# A minibinder against a Brevundimonas DUF1579 protein, change by change

The target was a DUF1579 domain-containing protein from an unclassified Brevundimonas.

Target sequence: MTDGPGAIEPTDEHRWLARLVGDWTYVSGEGETRAEGTETVRMLGDIWAVAEGEGTMVGGRYLCAIGFNPATGRFVGQWIGDMMAHPWVYDGELSSDGRSLYLMSEGPAFDGSDRLQAYRDTYEIISDDERLQRGAYQDENGQWIDMYVAAYRRKRTA

Starting minibinder: RRYRGVLSPEEREEIREKLVSIARKLKELSERYKEGEISDEEYRRLFQEYFIDFMYYYDILLRSRR

The two are predicted to dock like this:
């Protein structure tokens, strides 16, 4: 029996995040330079996707929570890892076709100054068992420069 | 060289110089990639290596601000 308010009614955006739920392996690159890792995603209250992962690609362990704020119409979240103190705070939106989630954040500029520059992570749904995740930064000319691309595949159950 | 939490002005400048050096490497790497001089695989490997080094010094500089 609950004495508080009822559960939050999920929106279509929250249901989109639920598509990320599962146990995943991911790889980036090919051959001898291949990097890889694992990630488990679960929902908190049907409105937050909470990921925990690790691997050689990121060089450590990390936690990521992604939600959607109906009051603003924006996705929100944070990525934190044990290899760096800088938190990656997200503000995001879905692509027009609904296949991709764009998560904007800020981090250090590559010019030796203290200014921040834009970064974007992109989650692209390929199928029920496959997705891509990309990272990029925006250079001084406004061009998006790729940093990484990782292919995620859902783990098979034994 | 290890750095403590509070940095002298000289130490802060040393860290900034390291950041500029690594930033230059990252920019040069991106230029080579755009020009087709290195493979996608080699680019992503080196970028990850340099980026992790960059974030290390960046975190030191952040901790030293007041």
């Amino acid at each position: 029996m609950t004495d508080g308010p009822g559960a939050i009614e999920p929106t279509d955006e929250h249901r989109w995040l639920a598509r990320l739920v599962g146990d995943w392996t991911y790889v980036s690159g090919e051959g001898e330079t291949r990097a890889e890792g694992t990630e488990t995603v679960r929902m908190l209250g049907d409105i937050w996707a909470v990921a925990e992962g690790e691997g050689t690609m990121v060089g450590g362990r990390y936690l990521c929570a992604i939600g959607f704020n109906p009051a603003t119409g924006r996705f929100v979240g944070q990525w934190i890892g044990d290899m760096m103190a800088h938190p990656w705070v997200y503000d995001g939106e879905l692509s027009s076709d609904g296949r991709s989630l764009y998560l904007m954040s800020e981090g250090p500029a590559f010019d030796g100054s203290d200014r921040l520059q834009a970064y974007r992570d992109t989650y692209e749904i390929i199928s029920d068992d496959e997705r891509l995740q990309r990272g990029a930064y925006q250079d001084e000319n406004g061009q998006w420069i790729d940093m990484y691309v990782a292919a995620y595949r859902r783990k098979r159950t034994a | 060289r290890r750095y403590r939490g509070v940095l002298s002005p000289e130490e802060r400048e040393e860290i900034r110089e390291k950041l500029v050096s690594i930033a230059r490497k990252l920019k040069e790497l991106s230029e080579r990639y755009k020009e087709g001089e290195i493979s996608d695989e080699e680019y992503r490997r080196l970028f990850q290596e340099y980026f992790i080094d960059f974030m290390y010094y960046y975190d030191i500089l952040l901790r030293s601000r007041r």

None of these binders was made or assayed; every structure and binding effect you will see is a prediction.

## L26R

We begin on the binder's first helix, where L26 rested against the target's F110. With arginine there, the variant was predicted to bind far worse than its parent, the best design so far. It could not be placed reliably on the target. A charged group was probably a poor substitute for leucine beside an aromatic ring.

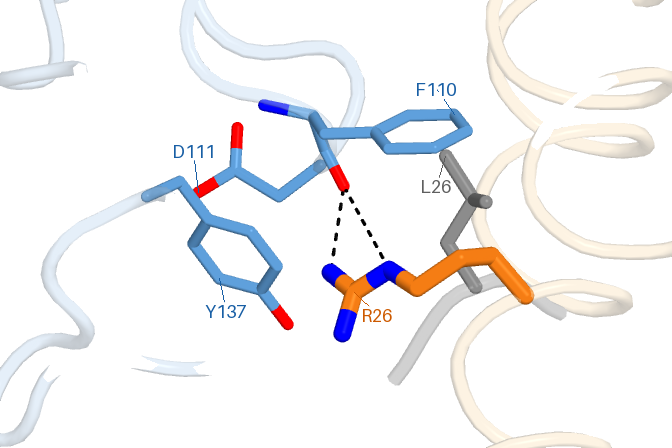
L26R near target F110, D111 and Y137, with the old side chain in gray, the new one in orange and target residues in blue. These views use one predicted model apiece and draw its polar contacts as dashes; the text follows the consensus of the predictions, so the two can differ.

## K27H

Next door, the binder's K27 formed a salt bridge with target E140. When it became histidine, computed binding went down. H27 only grazed E140, presumably because histidine is shorter and mostly uncharged.

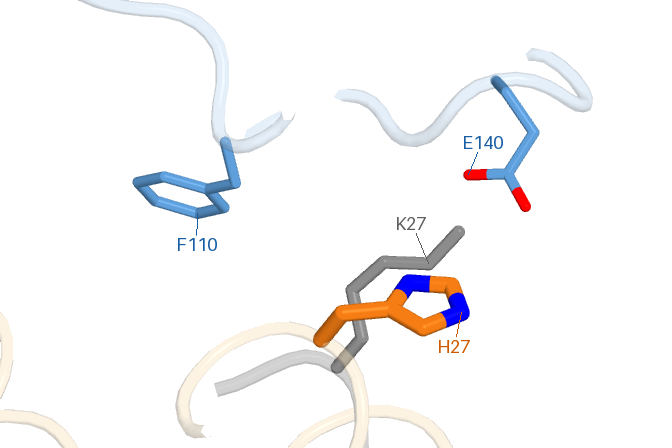
K27H, with target F110 and E140.

## K27G

Glycine took the place of that same lysine, the partner of E140. The predicted effect was negative, and the binder's position became uncertain. Glycine cannot form the salt bridge, and it may also have loosened the helix.

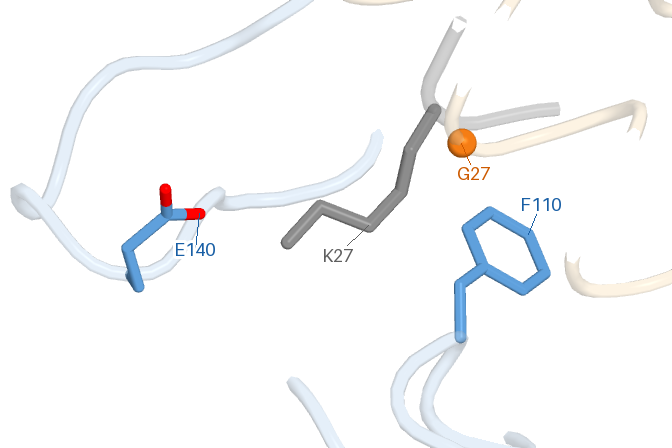
K27G beside target F110 and E140.

## L26T

Back at L26, the leucine against target F110 became threonine. This variant was predicted to bind worse, though by less than with arginine, and no dependable arrangement emerged. Both results suggested that F110 needed a sizeable nonpolar neighbor here.

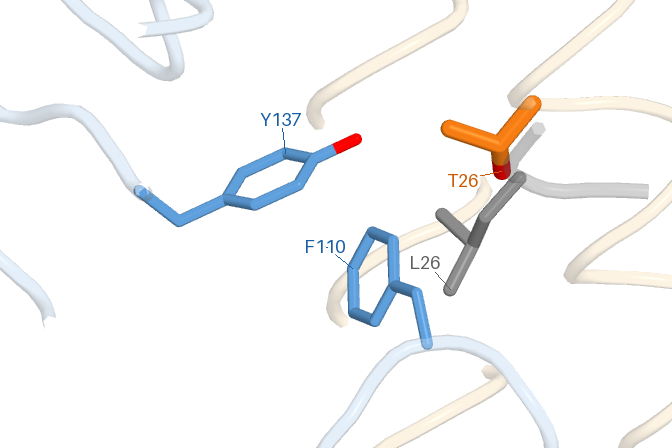
L26T, shown with target F110 and Y137.

## D59H

Now to the binder's second helix, where D59 touched target M84 and A85 and hydrogen-bonded to the A85 backbone. Histidine in its place sent computed binding down. The modelled complex was too uncertain to show why, though the ring may have fitted poorly against this loop.

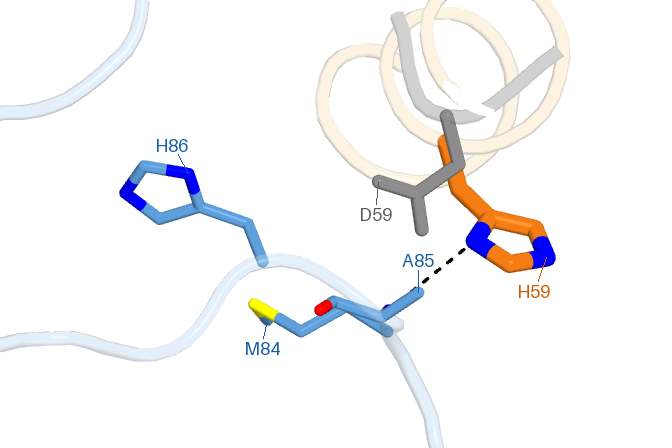
D59H near target M84, A85 and H86.

## V20I

V20, on the first helix, only brushed target G112. Changing it to isoleucine left predicted binding about the same, so the parent stayed. I20 lightly touched D111 and G112, and the binder's R16 gained a hydrogen bond to the G112 backbone. Apparently these peripheral contacts added little.

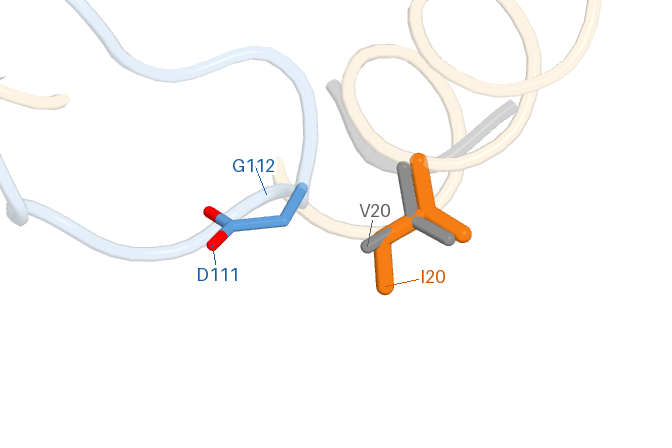
V20I, with target D111 and G112.

## F54K

On the second helix, F54 lay against target P108 and F110. The predicted effect of lysine here was strongly negative, and the binder found no clear position. A charged, flexible chain likely could not replace a flat ring against proline and phenylalanine.

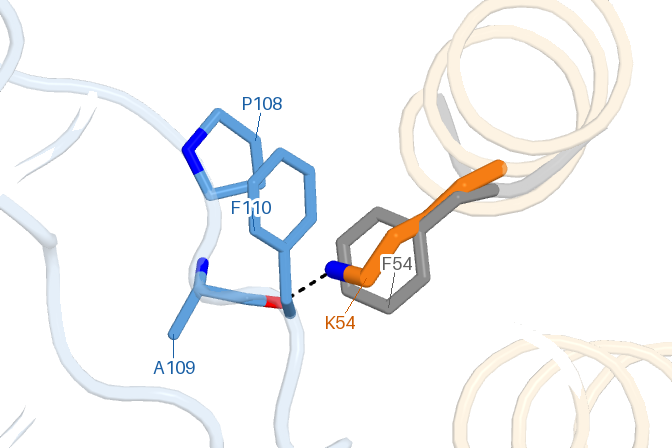
F54K beside target P108, A109 and F110.

## K27Q

What about glutamine for K27, the lysine paired with target E140? Computed binding went down, and Q27 made no lasting contact with the target. Histidine, glycine and glutamine all lack lysine's full positive charge, which pointed to the salt bridge as the useful feature.

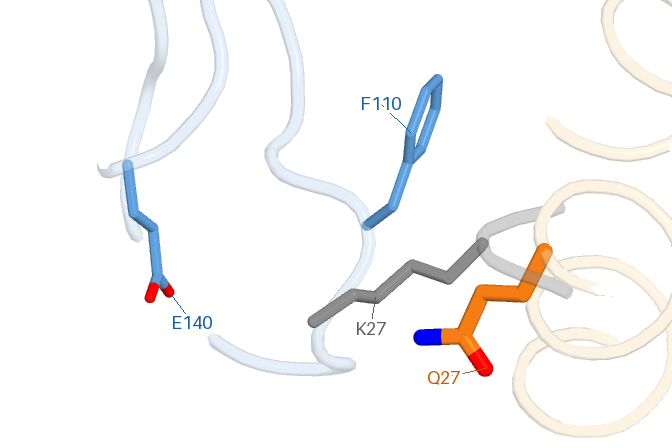
K27Q, shown with target F110 and E140.

## F54W

F54, the ring against target P108 and F110, next became tryptophan. The variant was predicted to bind far worse, with no trustworthy placement. Being aromatic was evidently not enough; the larger ring may have lacked room.

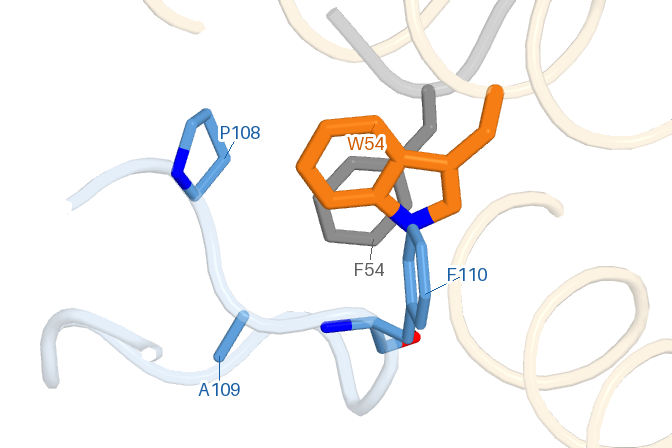
F54W near target P108, A109 and F110.

## M55Y

The binder's M55 sat among target M84, H86, W88 and P108. With tyrosine there, computed binding went down sharply, and the geometry of the complex was left in doubt. Methionine can bend to fit such a pocket, whereas a rigid ring with a polar tip probably could not.

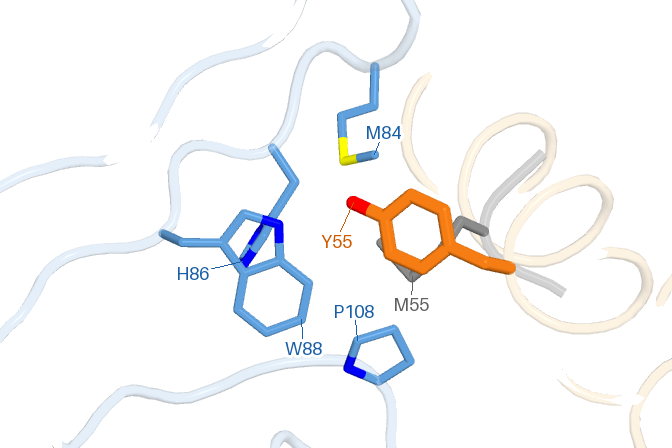
M55Y among target M84, H86, W88 and P108.

## R65E

Near the end of the binder, R65 made a salt bridge with target D114. Reversing the charge with glutamate had a roughly neutral predicted effect, and the change was not kept. Notice that E65 now sat close to D114, negative beside negative. Perhaps a flexible helix end and the surrounding water made either pairing unimportant.

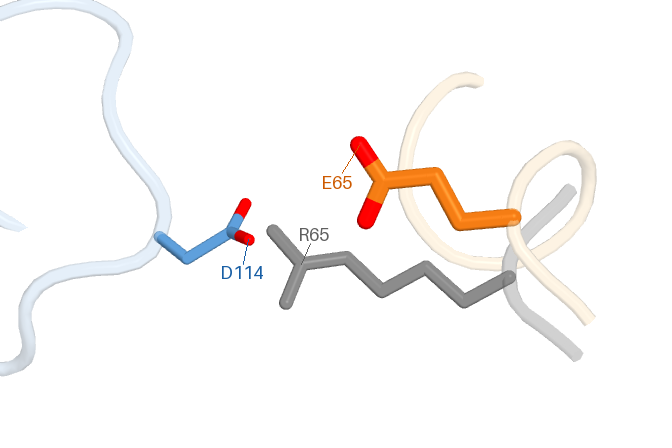
R65E, with target D114.

## F54I

Isoleucine then replaced F54 at its contact with target P108 and F110. This variant was predicted to bind worse, though less severely than with lysine or tryptophan, and its placement was unreliable. Isoleucine kept the nonpolar character, so the site seemed to need phenylalanine's size and shape as well.

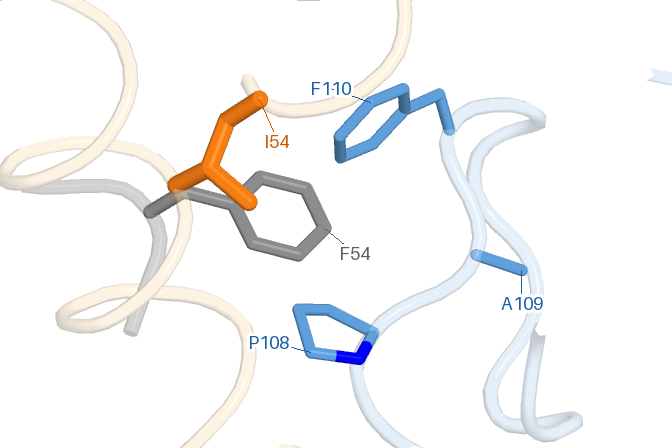
F54I, shown with target P108, A109 and F110.

## E41D

Early in the second helix, E41 touched target E30 and T33 and hydrogen-bonded to T33. It was shortened to aspartate. Computed binding went up, and this variant became the parent.

D41 lay against G29 and E30 and hydrogen-bonded to the E30 backbone. The shorter side chain may have anchored this loop more snugly, enough to outweigh having E30's negative charge nearby.

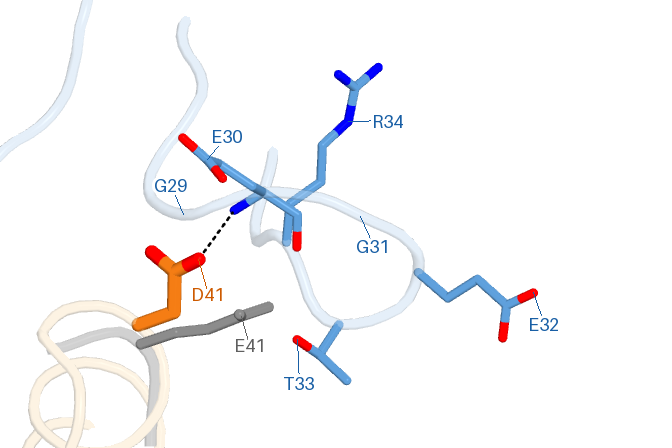
E41D beside target residues G29 through R34.

## S30V

On the first helix, the binder's S30 hydrogen-bonded to target Y137. Valine was put in its place. The predicted effect was positive, and the change was carried forward alongside E41D.

V30 gave up the hydrogen bond and settled against target I145. Covering that nonpolar side chain was probably worth more than a hydrogen bond that water could also supply.

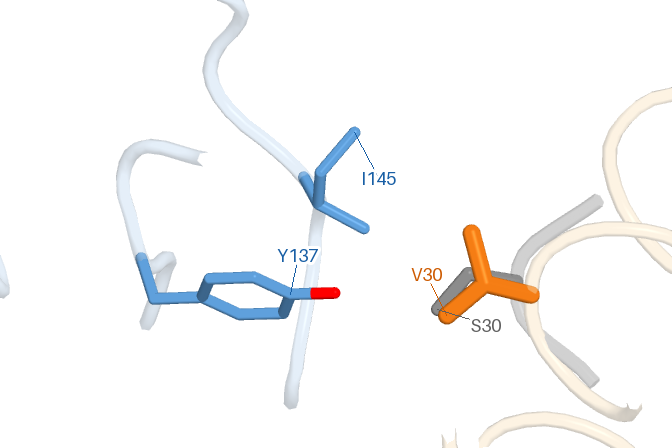
S30V, with target Y137 and I145.

## A23V

Two turns back, the binder's A23 touched target F110. With valine there, the variant was predicted to bind worse than the parent. V23 still touched F110, so the contacts did not explain the loss. Crowding, or valine's weaker preference for helices, may have contributed.

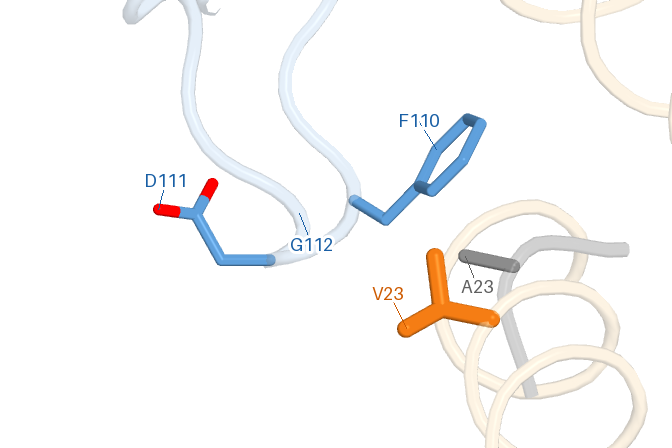
A23V near target F110, D111 and G112.

## D59Q

In the current parent, D59 rested against target A85. Changing it to glutamine left computed binding essentially level, and aspartate stayed. Q59 only skimmed A85, and elsewhere the binder's R44 lost its salt bridge with target D146. Since histidine had been unfavorable in the earlier parent, this position may be more sensitive to shape than to charge.

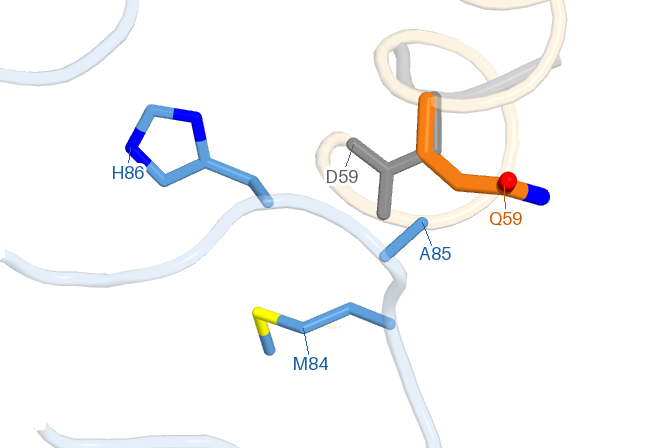
D59Q, shown with target M84, A85 and H86.

## Q48H

Midway along the second helix, Q48 hydrogen-bonded to the backbone of target M57. The histidine variant was predicted to bind about as well as the parent and was not adopted. H48 preserved that bond and also leaned on M57, so the two side chains seemed to do much the same job.

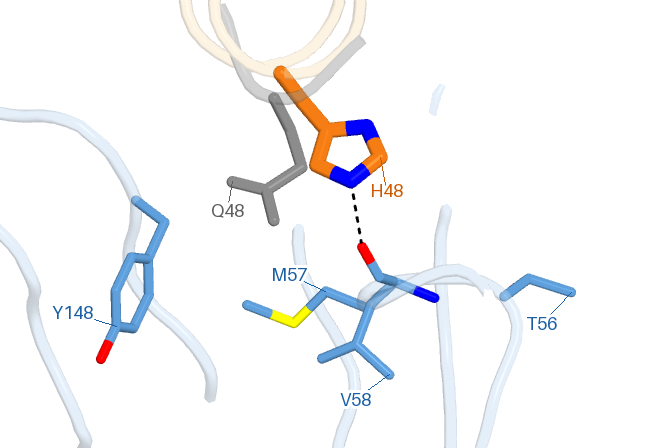
Q48H near target T56, M57, V58 and Y148.

## R44F

The binder's R44 formed a salt bridge with target D146 and lay across Y148 and V149. It became phenylalanine. This variant was predicted to bind better and replaced the parent.

F44 stretched along the target strand, touching D146, M147, Y148 and V149. A broad nonpolar ring probably suited that surface better than arginine did. The salt bridge looked dispensable, as its loss in the D59Q variant had also suggested.

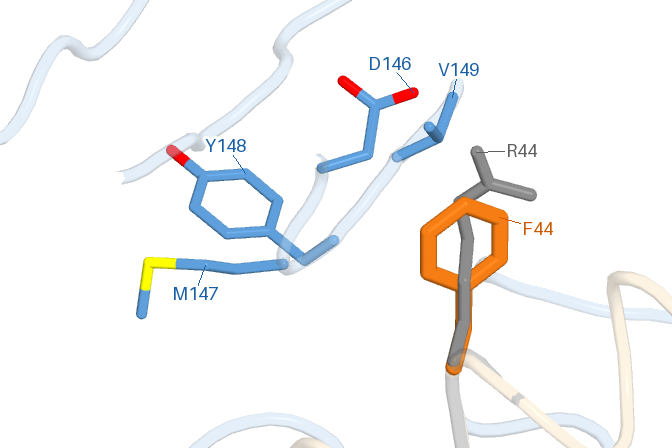
R44F beside target D146, M147, Y148 and V149.

## The resulting design

The best design combined E41D, S30V and R44F. It was predicted to bind far better than the starting minibinder, and its interface was modelled with confidence.

Final sequence: RRYRGVLSPEEREEIREKLVSIARKLKELVERYKEGEISDDEYFRLFQEYFIDFMYYYDILLRSRR

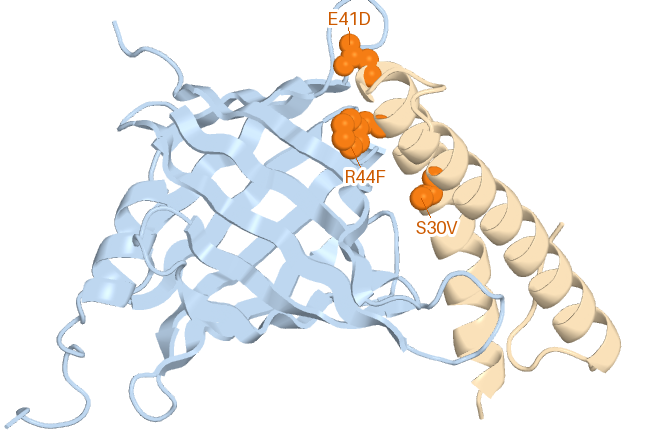
The whole final complex, with the target in pale blue, the binder in pale orange and side chains that differ from the start as orange spheres.

## What this target wants from a binder

The predictions favored a closely fitted nonpolar core around target F110 and P108. On the binder, that meant a small alanine at 23, leucine at 26, phenylalanine at 54 and a flexible methionine at 55, reaching toward W88. F47, F51 and Y58 also belonged to this modelled core, though they were never varied.

Beside the core, predicted binding gained from valine at 30 against target I145 and phenylalanine at 44 along D146 to V149. Among polar residues, the predictions favored aspartate at 41 for the backbone of target E30, and glutamine or histidine at 48 for the backbone of M57. They also favored lysine at 27, although its starting salt bridge with E140 was not among the final modelled contacts. Positions 20 and 65 tolerated the changes tried, and 59 accepted aspartate or glutamine.

What should you avoid? The predictions went against charged or small polar residues in the core, larger or differently shaped side chains at 23, 54 and 55, histidine at 59, and losing the positive charge at 27.